Biochemist: A tryptophan sits in a helix at this site on bacterial 7,8-dihydroneopterin aldolase, and a 68-residue minibinder is modelled against it.

The target sequence is: MSRDIVYIRDLQVETIIGIYDWERKIKQTVSIDIEMATDIAKAAKSDNIEDALNYKAVGKRIIKLVADSEYQLIETMVETIAQIVLKEFNVNWLRLRVSKPGALRGAKDVGIVIERQNAE

The starting binder is: QKYYEVFEELIRKDPELFHDIMDRMQEKYGKKFYENPEKLDEFMRLLAENAKDDEMKREILEARERLR

Predicted starting complex, target first:
């Protein structure tokens, strides 16, 4: 049986991220991709928005969390996003990538990809 | 400090260039080199010299003049 996914790609959010003194003082853009397992069949049958995952609400929640944050590590940011989405939305599995363009010479970006799932 | 505003402008436009030159300057002169006006100007000059196109170079040079 296939897994249906709702996704948000390249959600760009300005935030304070990094350990250097200048990084604590300016906002940088991070890119966020999230894939969330959902039941598409029910919404497709009913054609009713109330049967679909509210990806706009998820996106707005992520934007507010990240824009208001001042994390030093991408690891902390990515884990916090994951736990909030799993806790506050009807999402039992997600794959999440947070990346920081240009953070390493010669690389387009540096980021973290995690996969998280609720128990049971 | 008005150079933070310039930094925010420039890193938004070309983060790879900004990080590259910032890393090189911090390695050469220390983590807070930009607090010295001569070193800050050197940083801005290096950004302009390594800009990928003429538009970016012009924007960097204009920002450099704002800091002088």
């Amino acid at each position: 049986m296939s897994r249906d996914i709702v996704y948000i790609r390249d959600l760009q959010v300005e935030t304070i991220i990094g350990i250097y003194d200048w990084e604590r003082k300016i906002k940088q853009t991070v890119s966020i991709d999230i894939e969330m397992a959902t039941d598409i069949a029910k919404a497709a049958k009913s054609d009713n928005i109330e049967d679909a995952l509210n990806y706009k609400a998820v996106g707005k929640r992520i934007i507010k969390l990240v824009a208001d944050s001042e994390y030093q590590l991408i690891e902390t940011m990515v884990e916090t996003i994951a736990q909030i989405v799993l806790k506050e939305f009807n999402v039992n599995w997600l794959r999440l990538r947070v990346s920081k363009p240009g953070a390493l010479r010669g690389a387009k970006d540096v980021g973290i990809v995690i996969e998280r799932q609720n128990a049971e | 400090q008005k150079y933070y505003e310039v930094f925010e402008e420039l890193i938004r436009k070309d983060p790879e260039l900004f990080h590259d030159i910032m890393d090189r300057m911090q390695e050469k002169y220390g983590k807070k080199f930009y607090e010295n006006p001569e070193k800050l100007d050197e940083f801005m000059r290096l950004l302009a010299e390594n800009a990928k196109d003429d538009e970016m170079k012009r924007e960097i040079l204009e920002a450099r003049e704002r800091l002088r």

How do they meet?

Structural biologist: The structures and binding effects are all computed, not measured, and may be mistaken. That tryptophan is the target's W22. The binder's first helix lies along W22 and target residues K25 to Q28, its second helix reaches W22 and the target loop around G102, and a binder loop approaches target D21.

Biochemist: If we swap in M22A, does the binder hold onto the target any differently?

Structural biologist: Yes, it is predicted to lose much of its hold. Binder M22, in the second helix, rests against target W22. With alanine there, the binder cannot be placed on the target with any confidence. Removing most of the side chain may leave a hollow beside the indole ring. The starting design remains the running best.

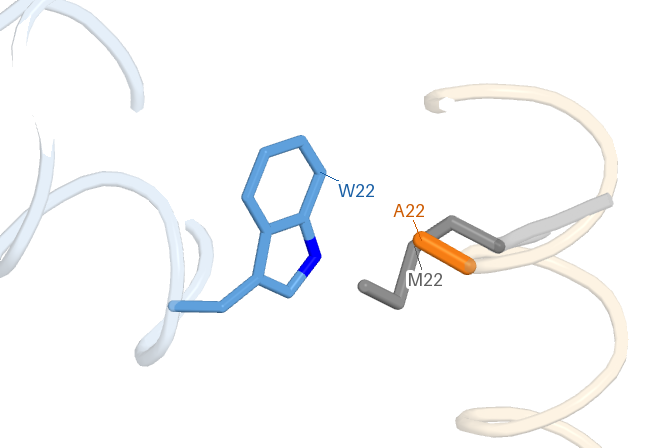
The M22A swap beside target W22, with the old side chain in gray, the new one in orange and the target in blue. In every panel, a dashed line is a polar contact in that particular model; the text follows the consensus of the predictions, so the two can differ.

Biochemist: Would the K32L mutant bind better or worse than the running best?

Structural biologist: Worse, by prediction. K32, in the binder's loop, lies against target D21 and forms a salt bridge with it. Leucine still touches D21 but has no charge to offer, which probably explains the loss. Elsewhere, binder Y34 gains a hydrogen bond to the backbone of target W22, while binder E8 stops resting against target K27.

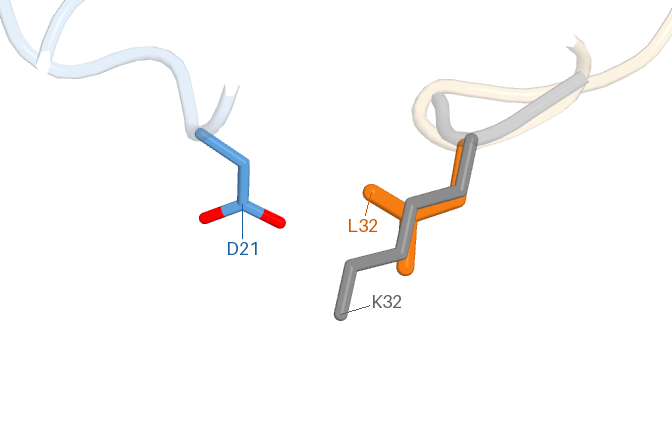
The K32L swap beside target D21.

Biochemist: Does E8V improve binding?

Structural biologist: No, predicted binding is far worse. Binder E8, in the first helix, lies against target I26 and K27 and hydrogen-bonds to the K27 backbone. Valine keeps only the I26 contact. The position seems to need a polar tip that reaches the backbone, and valine is also a poor helix former.

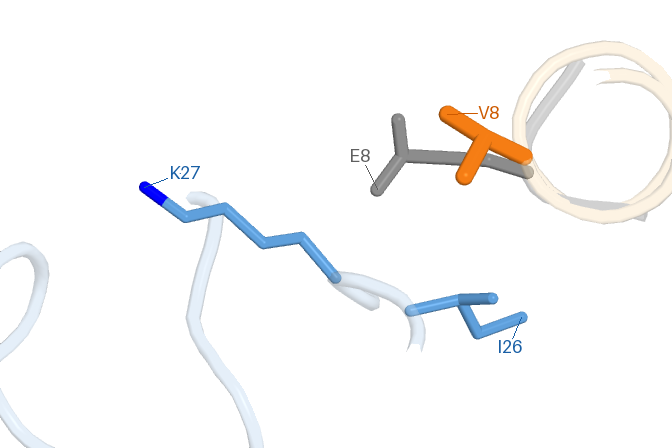
The E8V swap with target I26 and K27.

Biochemist: Does Q26M sacrifice binding strength?

Structural biologist: No, predicted strength improves. Binder Q26, in the second helix, only grazes target Y20 and W22, whereas methionine settles against both. A flexible, nonpolar side chain suits aromatic rings, and that apparently outweighs the lost packing between binder D20 and target R105. Q26M joins the running best.

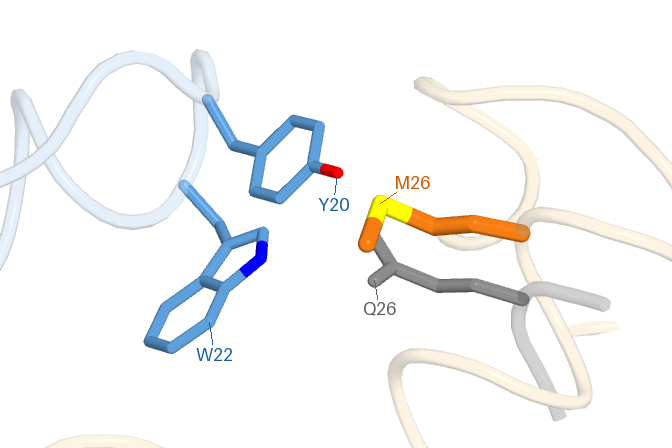
The Q26M swap with target Y20 and W22.

Biochemist: What would you expect E16Q to do to the strength of binding, if anything?

Structural biologist: I would expect it to strengthen binding. Binder E16, early in the second helix, hydrogen-bonds to the backbone of target G106, and glutamine bonds to that of target K108 instead. An amide can donate as well as accept, which may suit this loop. Binder D20 and K31 also come to rest against target R105 and Y20 respectively, although binder R24 nears the like charge of R105, so the cause is uncertain. E16Q is carried forward.

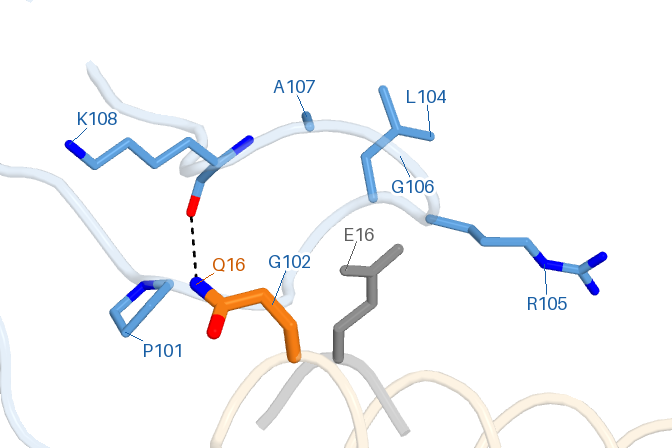
The E16Q swap beside the target stretch that includes R105, G106 and K108.

Biochemist: With Y4L swapped in, does the binder's hold change?

Structural biologist: Yes, the modelled hold weakens. Binder Y4, in the first helix, spans target W22, K25 and I26. Leucine keeps K25 and I26 but misses the tryptophan, suggesting that the ring's reach matters. New packing of binder K32 against target D21 does not make up for it.

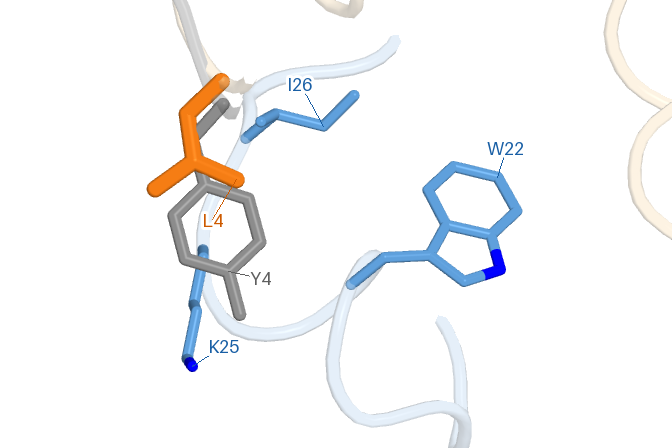
The Y4L swap with target W22, K25 and I26.

Biochemist: Would K31V bind better or worse than the running best?

Structural biologist: Neither; the prediction is about the same. In the binder's loop, lysine and valine both lean on target Y20, so this contact seems to need some hydrocarbon surface rather than a charge. Binder K32 also settles against target D21. The running best keeps K31.

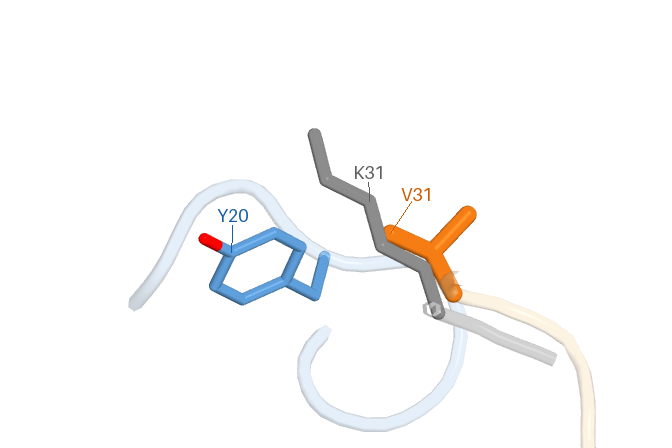
The K31V swap beside target Y20.

Biochemist: Does Y34F improve binding to the target?

Structural biologist: No, it makes computed binding far worse. Y34, in the binder's loop, lies against target W22 and hydrogen-bonds to its backbone. Phenylalanine preserves the ring contact but lacks the hydroxyl, and the bond disappears. With so little else changed, that bond is the likely reason tyrosine matters.

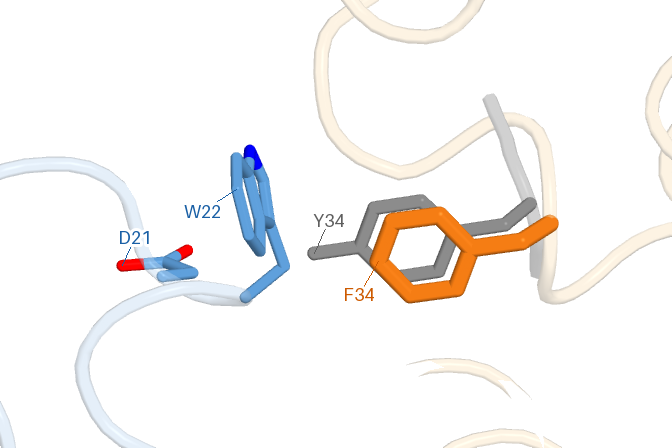
The Y34F swap with target D21 and W22.

Biochemist: Does E8R sacrifice binding strength?

Structural biologist: Yes, a great deal of it, in the prediction. Arginine still touches target I26 but loses glutamate's hydrogen bond to the target K27 backbone, and binder I11 comes away from I26. Length alone appears insufficient. Arginine's side chain cannot accept a hydrogen bond, and its charge may be unwelcome near target K25 and K27.

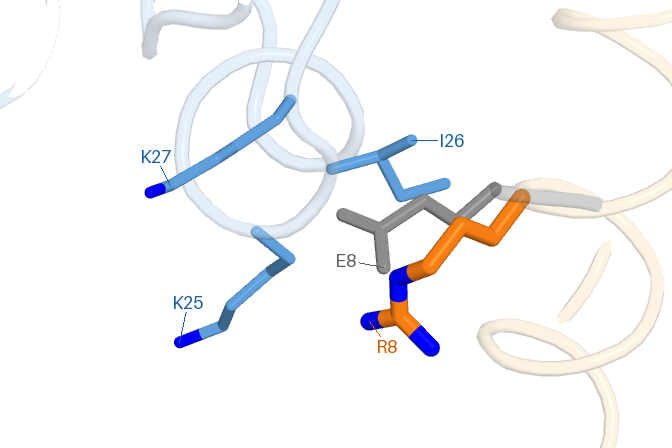
The E8R swap with target K25, I26 and K27.

Biochemist: What would you expect from E8N and D20M together?

Structural biologist: I would expect weaker binding. Binder N8 touches target I26 but makes no bond to the K27 backbone, perhaps because it is too short. In the second helix, binder D20 rests against target R105 and forms a salt bridge with it, while methionine hardly reaches it. Neither swap appears alone, so the blame cannot be divided.

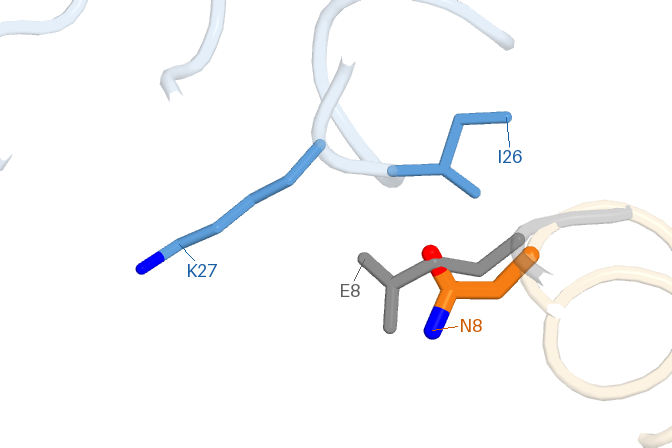
The E8N swap with target I26 and K27.

Biochemist: If we swap in D20Q, does the binder hold on any differently?

Structural biologist: Not really; the predicted hold is much as before. Glutamine stays against target R105 without the salt bridge, and binder R24 is no longer close to that arginine. Either the bridge is worth little, or reduced repulsion offsets its loss. The running best keeps D20.

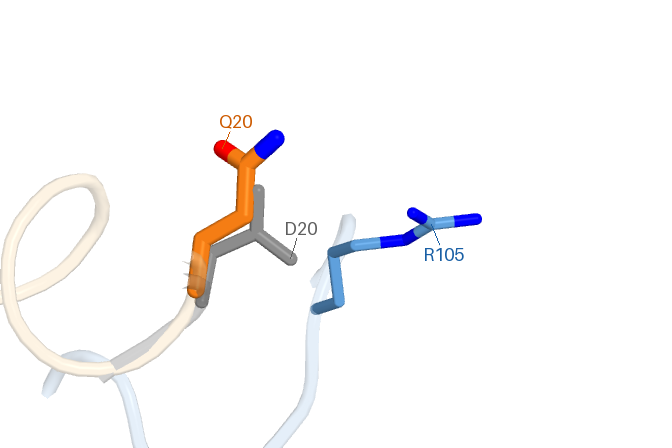
The D20Q swap beside target R105.

Biochemist: Would a mutant with Y4Q and Q16E bind better or worse than the running best?

Structural biologist: Far worse, as modelled. Binder Q4 keeps target K25 and I26 but loses W22, as leucine does. Binder E16 trades the backbone bond to target K108 for one to G106 and touches R105. Binder H19 and K32 gain packing against target A103 and D21 respectively. Earlier mutants suggest that both swaps cost something, though their shares are unknown.

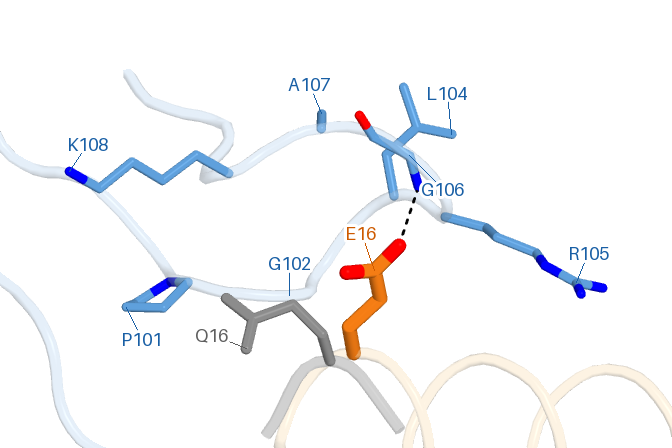
The Q16E swap beside the target stretch that includes R105, G106 and K108.

Biochemist: Does Y34N improve binding?

Structural biologist: No, predicted binding falls sharply. Asparagine loses both the ring contact and the backbone bond with target W22, and merely brushes target D21 and K25. Binder Y4 and I11 also leave W22, and I11 leaves target I26. Some contacts form elsewhere, but the pattern suggests that Y34 helps seat its neighbours around the tryptophan.

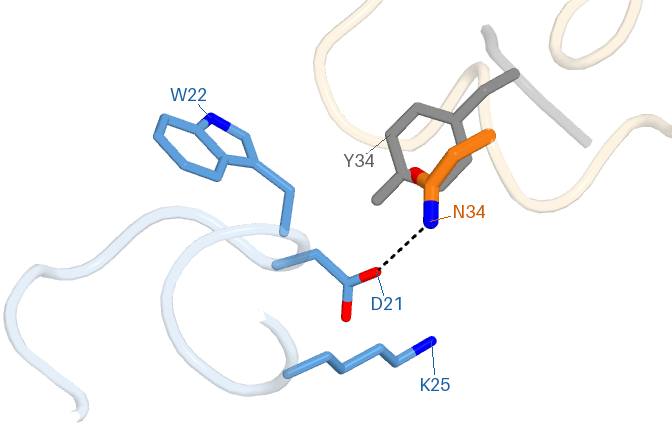
The Y34N swap with target D21, W22 and K25.

Biochemist: Does combining Q16H with Y34D sacrifice strength?

Structural biologist: Yes, the computed loss is large. Binder H16 keeps the backbone bond to target K108 and adds contact with P101 and G102. Binder D34 makes no lasting contact with the target, giving up everything tyrosine does at W22. Elsewhere, binder F18 meets target I26, and binder D20 loses its packing against target R105. The other Y34 mutants make Y34D the likelier cause, but the effect of Q16H is not isolated.

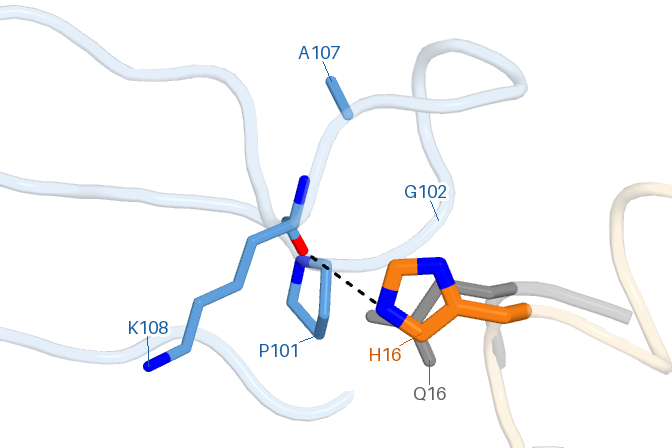
The Q16H swap with target P101, G102, A107 and K108.

Biochemist: What, if anything, would you expect D20S to do?

Structural biologist: Probably nothing, going by the prediction. Serine loses the salt bridge and scarcely meets target R105, while binder K32 gains packing against target D21. Together with D20Q, this suggests that the bridge is dispensable, as ion pairs open to water often are. The swap is not kept.

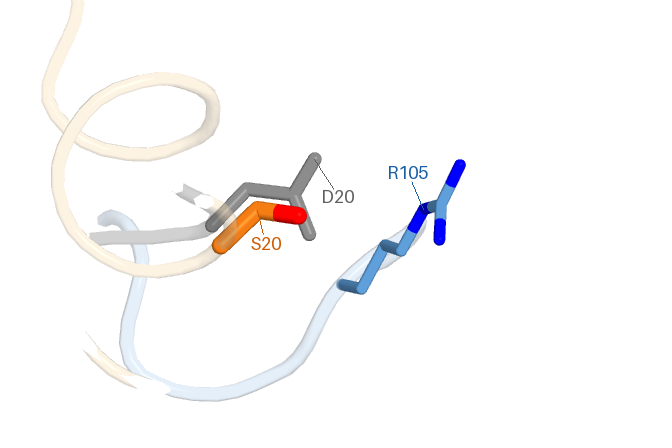
The D20S swap beside target R105.

Biochemist: If we swap in E8Q and H19Y, is the hold any different?

Structural biologist: Yes, the binder is predicted to hold on better. Binder Q8 keeps the target I26 contact and the K27 backbone bond, and also lies against K27, so that bond does not seem to require a charge. In the second helix, binder H19 touches target W22 and G102 and hydrogen-bonds to Q28. Tyrosine retains all of this and adds packing against target Q28, K100 and A103.

Binder F18 also gains target I26, while binder I11, P15 and Q16 lose their links to target Q28, P101 and K108 respectively. The larger ring may fill the site better, but neither swap can take the credit alone. Both enter the running best.

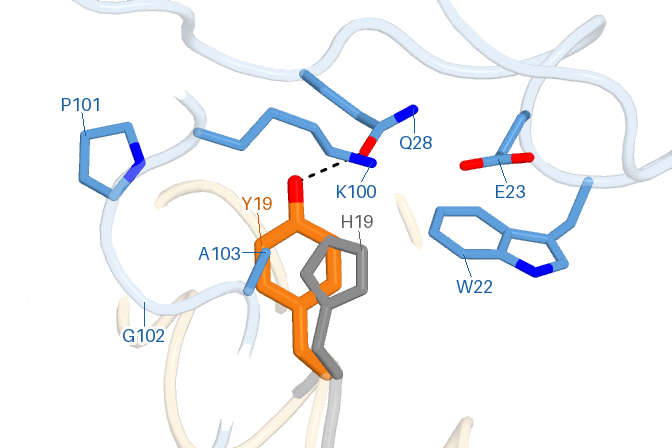
The H19Y swap among target residues including W22, Q28, K100, G102 and A103.

Biochemist: Would I11M with D20Q bind better or worse than the running best?

Structural biologist: Neither; modelled binding is about level. In the binder's first helix, M11 covers target W22 and I26 just as isoleucine does. Binder Q20 replaces the salt bridge to target R105 with simple contact, and binder R24 is again clear of R105. Both swaps look tolerated, and neither is kept.

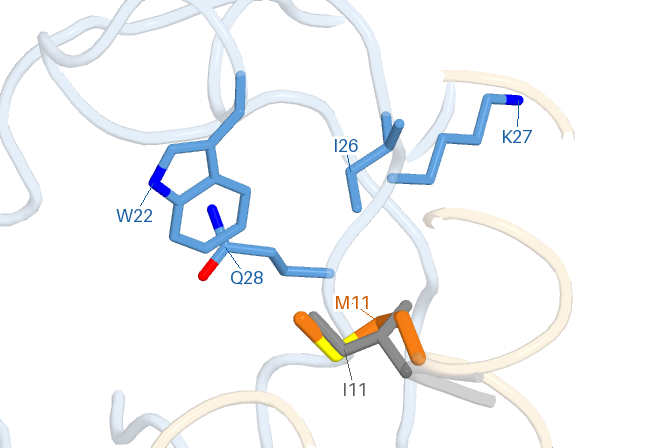
The I11M swap with target W22, I26, K27 and Q28.

Biochemist: Which design is best overall?

Structural biologist: The one carrying E8Q, E16Q, H19Y and Q26M. It is predicted to bind far better than the start, and its interface is modelled with confidence.

Its sequence is: QKYYEVFQELIRKDPQLFYDIMDRMMEKYGKKFYENPEKLDEFMRLLAENAKDDEMKREILEARERLR

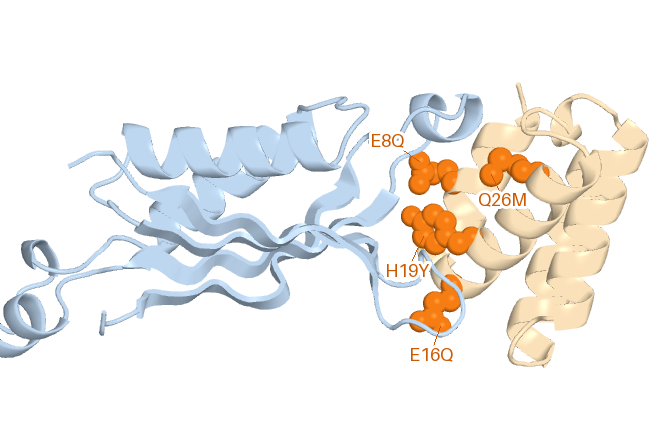
The whole final complex, with the target in pale blue, the binder in pale orange and the side chains that differ from the start as orange spheres.

Biochemist: So what does this target want from a binder?

Structural biologist: The predictions favor sizeable nonpolar and aromatic side chains around target W22 and I26, supplied by binder Y4, F7, I11, F18, Y19, M22 and Y34, with M26 covering target Y20. They also favor hydrogen bonds to the target backbone: a tyrosine at binder position 34 for W22, and glutamine or glutamate at position 8 for K27. Binder Y19, favored in company with Q8, bonds to target Q28, and glutamine does better than glutamate at binder position 16.

Salt bridges appear unequal. Binder K32 is worth keeping opposite target D21, whereas binder D20 can give up its bridge to target R105. Binder K31 also tolerates valine. What the predictions disfavor in the binder is shrinking M22 to alanine, removing the ring of Y4, losing the backbone bond at position 8, or replacing Y34, even with phenylalanine.